# Mutating a minibinder against a Brachyspira methyltransferase domain-containing protein

The target is a methyltransferase domain-containing protein from Brachyspira.

Target sequence: MFDVFTSFETIEHVNDEDTQMKEVKRVLKKGGLYILSTPNNWGLTEFHVKDYDYFSIKELVSKYFKIQKIYNQNSETANTKRQIIETTESNYKEAECFIIVAIKE

Starting binder sequence: MLEDLSIEELERRLREAIRKAVEKITAETIRKVYELGRLLGYKAAGLPPDSPFPPGFQVFVDLEKGKLKFRVFQ

Folding the sequences together gives this model.
């Protein structure tokens, strides 16, 4: 059992996302934190088997966890520096990727 | 330079950043977790830090035991 599970750039490569969500929930402690990132509507590719947007990633995560915050993640001046701002109804389309912070109740 | 840090030092910094994010969820605490996680993932995958193709990266943390485990997907 873990206090935190982070998963960056992973869920879009998973064919059975519901099984992955159930596994994350099983290994997290009650009150544990799940932090994940996924591209915003980049389209399907050889490696991206799922294509999430603001609404579909929220829907998936909300089936299993209570979402605390969502952030837009964009590149700034270098690959190692990222702009991160809270996602809103007025800015969600501008995200390169989303970062979702959710909790196991 | 953060990109010059060893895997061990990146793990230590990531564990600390995750501890702070658990204490308080803010854009700054999440930014540190994300940036350190990306750097660790790139270094563990053997990718240059300027590669346009990030690896998939998962981290499991037990804060009580001070343990961090990670997996990289390419």

Every structure and every effect on binding here is computed rather than measured.

## K69R

Q: What happens when K69, on the binder's second strand, becomes arginine?

A: Computed binding stays about level. The lysine has no steady contact, and the arginine, also positive, only grazes target F2. The starting design remains the reference, the best so far and the basis for each new mutant.

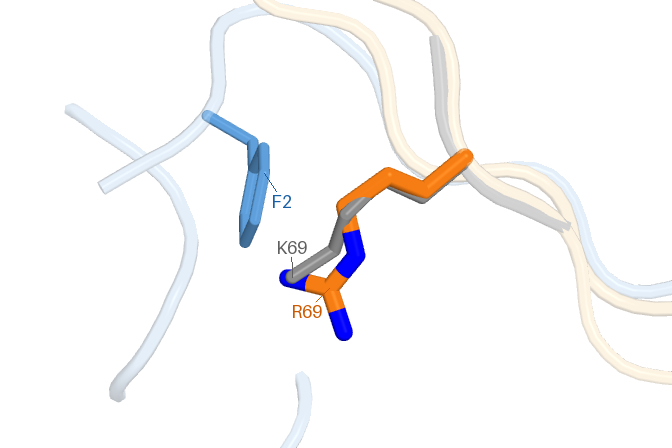
K69R beside target F2, with the old side chain in gray, the new one in orange and the target residue in blue. Dashes in these pictures mark polar contacts in a single prediction; the description keeps to bonds found in a majority of the models.

## L39F

Q: How does an aromatic ring fare in place of L39, in the binder's second helix?

A: L39F makes little predicted difference and is not kept. Neither side chain holds a contact with the target. Elsewhere, binder I25 loses touch with target Y71, at no evident cost.

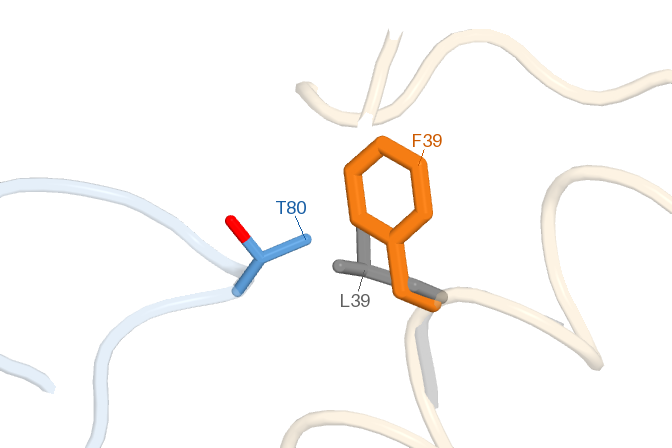
L39F, shown with target T80.

## I30L

Q: Leucine and isoleucine are isomers, so does I30L, in the same helix, matter?

A: Computed binding goes down, and the reference keeps I30. The isoleucine rests against Y71, I99 and V101, a hydrophobic patch on the target's strands. Leucine retains Y71 and V101 but trades I99 for target I35, while binder I25 comes away from target Q68 and K69. Since both side chains are nonpolar, the likely cause is shape: moving the branch point may alter how this part of the binder settles.

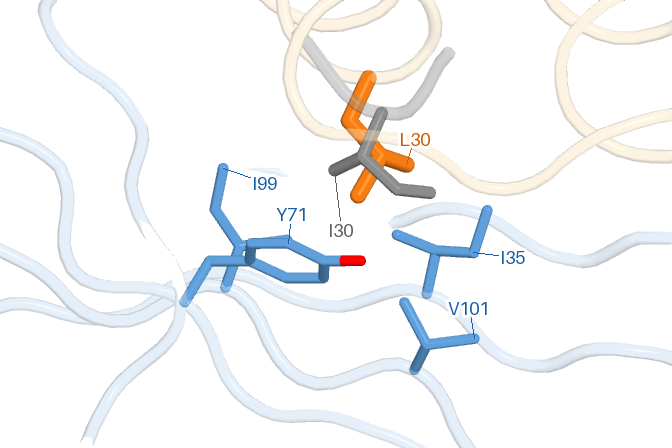
I30L among target I35, Y71, I99 and V101.

## Q58I

Q: What if polar Q58, on the binder's first strand, becomes isoleucine?

A: Predicted binding hardly moves, so Q58 stays. Both residues lie against target F5, S7 and T10. This partly aromatic, partly polar surface seems to accept either chemistry.

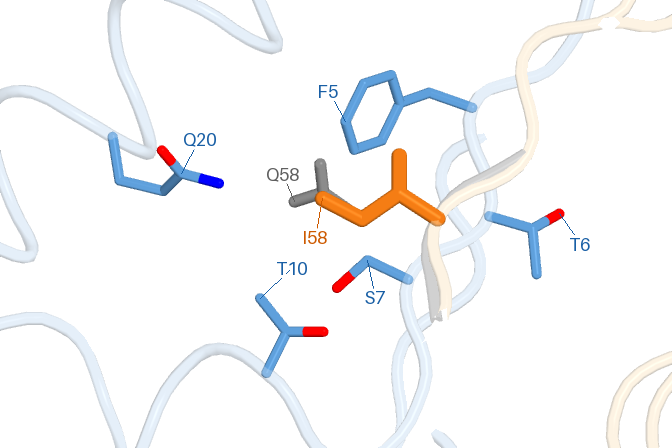
Q58I with target F5, T6, S7, T10 and Q20.

## Y42E

Q: What comes of replacing Y42, in the binder's second helix, with negatively charged glutamate?

A: The mutant ties with the reference in computed binding and is set aside. The tyrosine's faint contact with target N79 disappears, and glutamate finds no steady partner. A salt bridge forms between binder D50 and target R82, but brings no net advantage.

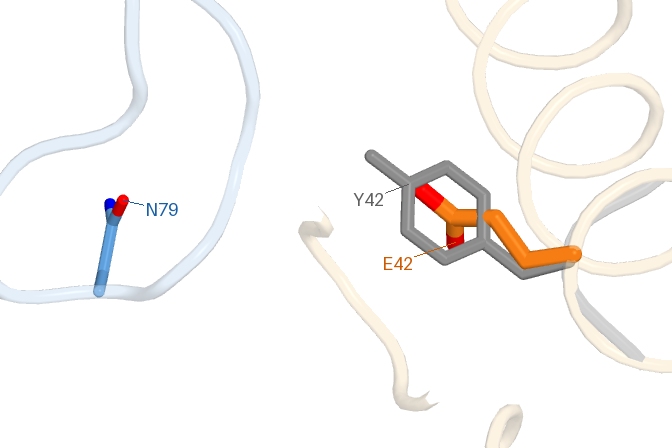
Y42E near target N79.

## R15L

Q: R15L exchanges a charge for a nonpolar side chain in the binder's first helix. What follows?

A: Computed binding goes up, and this mutant becomes the reference. Neither residue has a steady contact with the target. Elsewhere, binder R38 gains a hydrogen bond to the backbone of target N79, and binder V61 settles against target V4. Leucine suits helices and may steady the binder's fold, but the contacts offer no direct explanation.

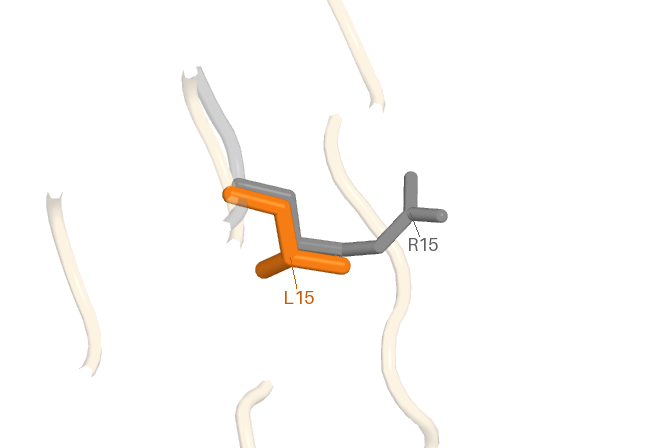
R15L, with no target residue close enough to be drawn.

## V61I

Q: With L15 in place, what does V61I do on the binder's first strand?

A: There is no clear predicted gain or loss, and V61 is retained. Isoleucine makes the same backbone hydrogen bonds with target D3 and V4 and likewise leans on V4. Such strand pairing uses main-chain atoms, and the extra carbon appears to add nothing useful.

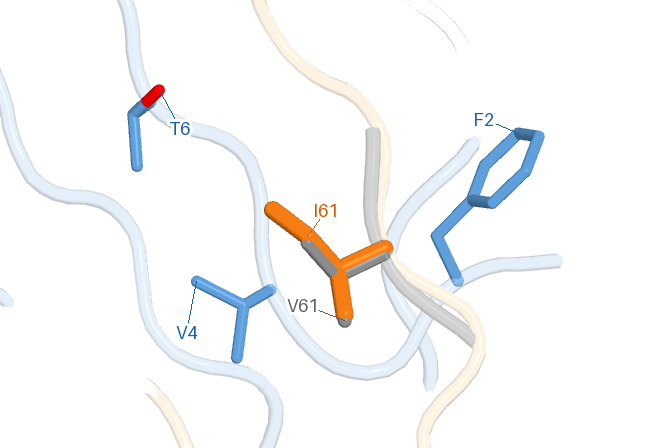
V61I with target F2, V4 and T6.

## D62N

Q: What is the effect of D62N, which removes a negative charge from the same strand?

A: Computed binding is essentially unchanged, and the mutation is dropped. The aspartate sits near the like charge of target D3, whereas neutral asparagine brushes target M1, F2, D3 and K29. Meanwhile, binder R38 loses its hydrogen bonding to target N79 and its packing against target R82. These losses may offset any relief, or the repulsion may be weak to begin with.

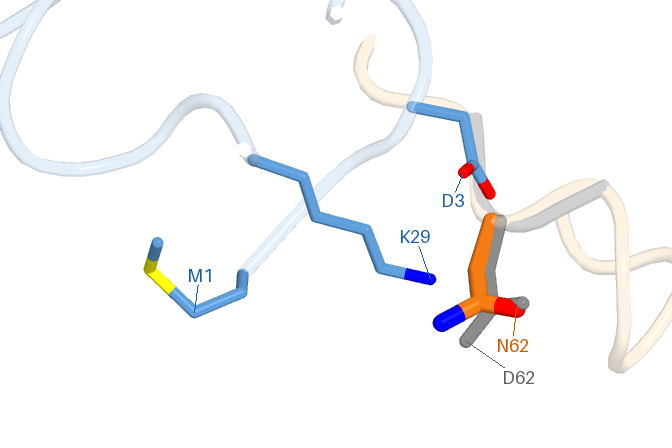
D62N with target M1, D3 and K29.

## L63I

Q: How does the loop after that strand respond to L63I?

A: Predicted binding holds steady, and the reference stands. Either residue lies against target D3 and hydrogen-bonds to it through the binder's backbone. Binder V61 loses its side-chain contact with target V4, with little apparent consequence.

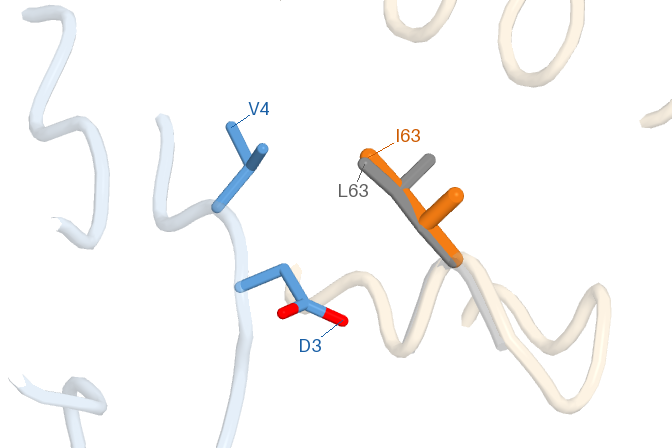
L63I beside target D3 and V4.

## D50Y

Q: Suppose D50, in the loop before the binder's first strand, becomes a bulky tyrosine. What then?

A: Computed binding comes out much the same, so D50 stays. Both side chains only skim target N79, which suggests that the ring finds little surface to cover.

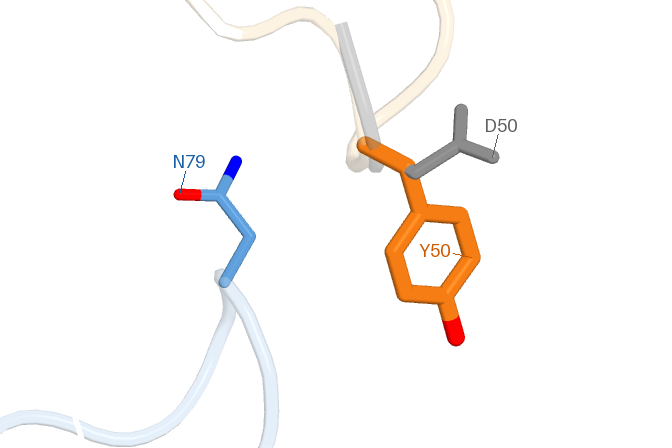
D50Y near target N79.

## I30N

Q: Back in the binder's second helix, what does polar asparagine do in place of I30?

A: It brings a large predicted loss and is discarded. The mutant cannot be placed reliably on the target, so its contacts are unknown. A reasonable inference is that an amide suits the patch of target Y71, I99 and V101 poorly: it supplies less nonpolar surface than isoleucine and would shed water without good replacement hydrogen bonds.

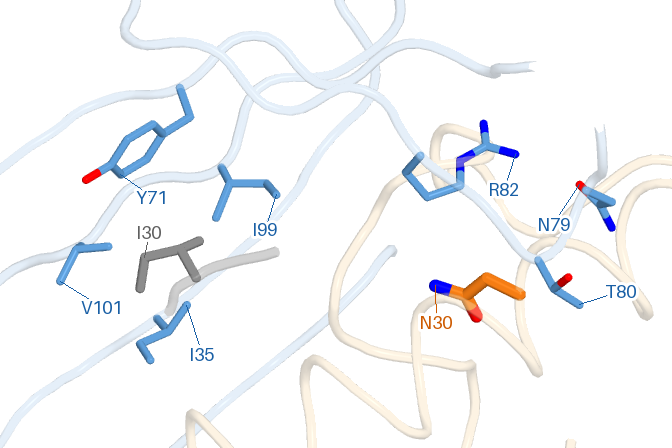
I30N laid onto the reference's pose, with target residues including I35, Y71, I99 and V101.

## D50E

Q: Does D50E, which keeps the charge in the binder's loop but extends its reach, change anything?

A: The predicted effect is negligible, and the mutation is left behind. Glutamate, like aspartate and tyrosine, makes only glancing contact with target N79. This side chain appears to sit at the fringe of the interface.

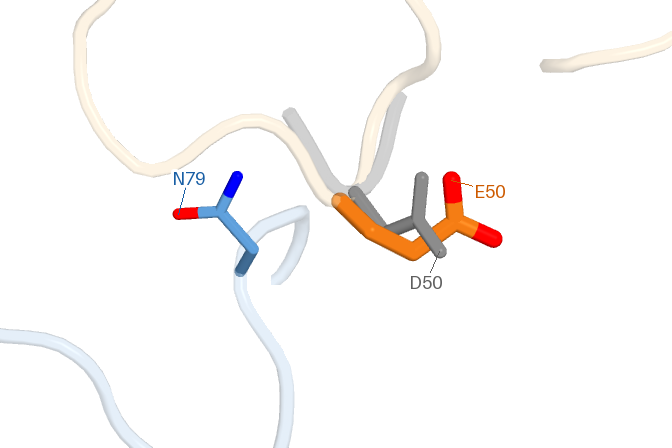
D50E near target N79.

## F57Y

Q: F57Y adds a hydroxyl to a ring on the binder's first strand. How does it fare?

A: The result is a predicted loss, so F57 remains. Both residues pair their backbone with that of target F8, and the contacts do not explain the drop. Possibly the hydroxyl lands where it lacks room or a polar partner.

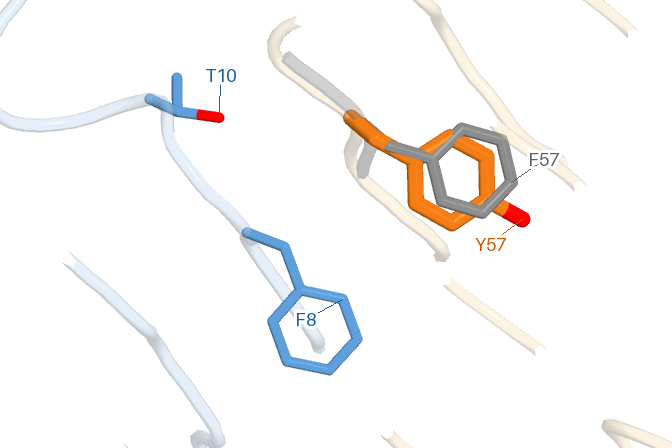
F57Y with target F8 and T10.

## V59A

Q: What happens when V59, in the middle of that strand, is trimmed to alanine?

A: This is a predicted gain, and V59A joins R15L in the reference. Alanine preserves the backbone hydrogen bonding with target T6. The differences lie elsewhere: binder F57 now nestles against target F8, and binder R38 rests on target E9, giving up its packing with target R82 and its bond to the backbone of target N79. Valine usually suits strands, but here removing its branch so near the backbone may let neighboring residues fit better.

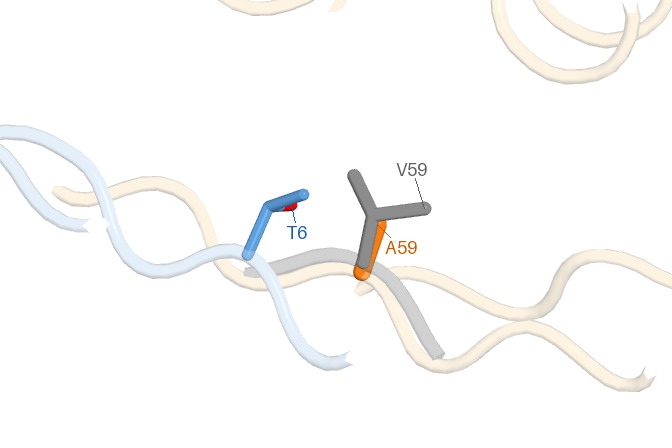
V59A beside target T6.

## F57L

Q: With A59 in the reference, what does leucine do in place of binder F57?

A: Computed binding is about even, and F57L is not adopted. Leucine keeps the backbone pairing with target F8 but loses the side-chain contact there and the backbone hydrogen bond to target T10. Binder I18 gains contact with target T6, while binder I25, S51 and P54 part from target Q68, N79 and E9, respectively. The ring thus seems dispensable, and tyrosine's trouble may be its added polarity or length.

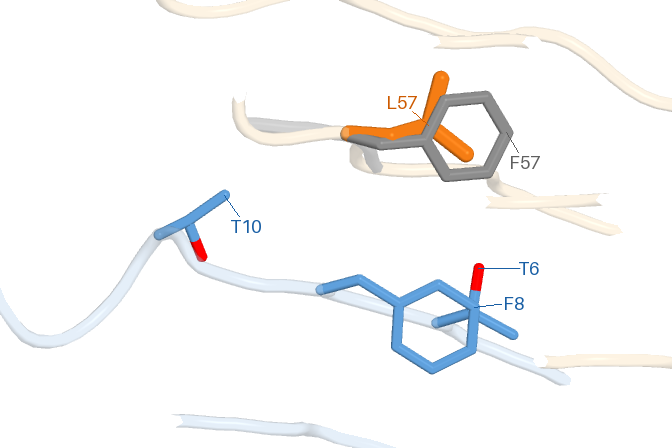
F57L with target T6, F8 and T10.

## A59D

Q: How does a negative charge fare on the binder's first strand, as A59D?

A: Predicted binding shows no real change, and A59 is retained. Aspartate keeps the backbone bonds to target T6 and adds side-chain packing and a hydrogen bond there. However, binder R38 leaves target E9, binder F57 loses its bond to target T10, and binder R31 nears the like charge of target K81. Since aspartate is tolerated, valine's drawback may be its shape more than its size.

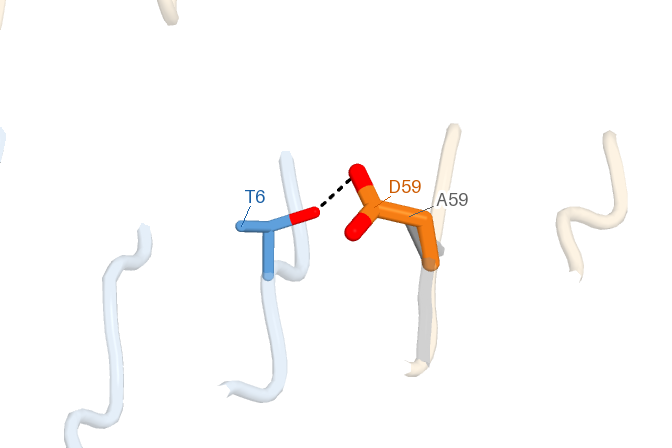
A59D beside target T6.

## The resulting design

The best design overall carries R15L and V59A. Its computed binding is far above that of the start, and its interface is predicted with confidence.

Final binder sequence: MLEDLSIEELERRLLEAIRKAVEKITAETIRKVYELGRLLGYKAAGLPPDSPFPPGFQAFVDLEKGKLKFRVFQ

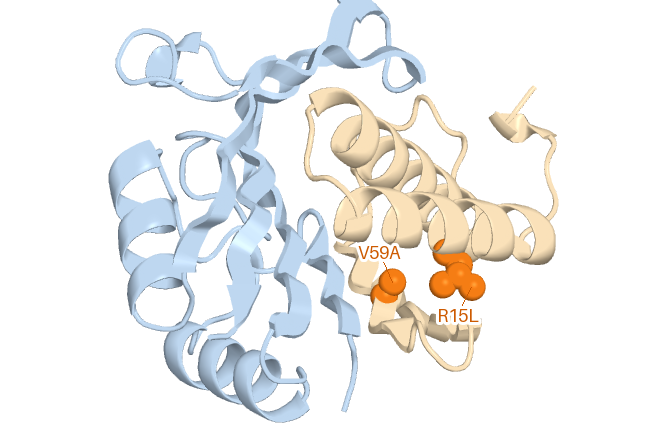
The whole final complex, with the target in pale blue, the binder in pale orange and the side chains from R15L and V59A as orange spheres.

## What this target wants from a binder

The predictions favor a binder that pairs a strand with the target's N-terminal strand and lays a helix across the nearby hydrophobic surface. In that helix, position 30 prefers isoleucine against target Y71, I99 and V101. Leucine gives a predicted loss there, and polar asparagine a large one. Binder I25, A27 and V33 extend the nonpolar contact, while Y34 lies against target F8 and I99 and hydrogen-bonds to target E9 and Q73. These neighbors are never mutated, so their roles rest on the modelled structure alone.

Binder residues 57 to 63 hold target D3, V4, T6 and F8 largely through backbone hydrogen bonds. The predictions favor nonpolar phenylalanine or leucine at 57, and alanine over valine at 59, where aspartate does about as well as alanine. Positions 58, 61 and 63 accept isoleucine without benefit. Away from the interface, leucine is favored over arginine at binder position 15, probably through an indirect effect.

The changes to avoid are polarity or altered branching at binder position 30, tyrosine at 57 and valine at 59. The changes of bulk or charge tried at binder positions 39, 42, 50, 62 and 69 leave computed binding about where it is, even when a salt bridge appears or a like-charge pair is removed.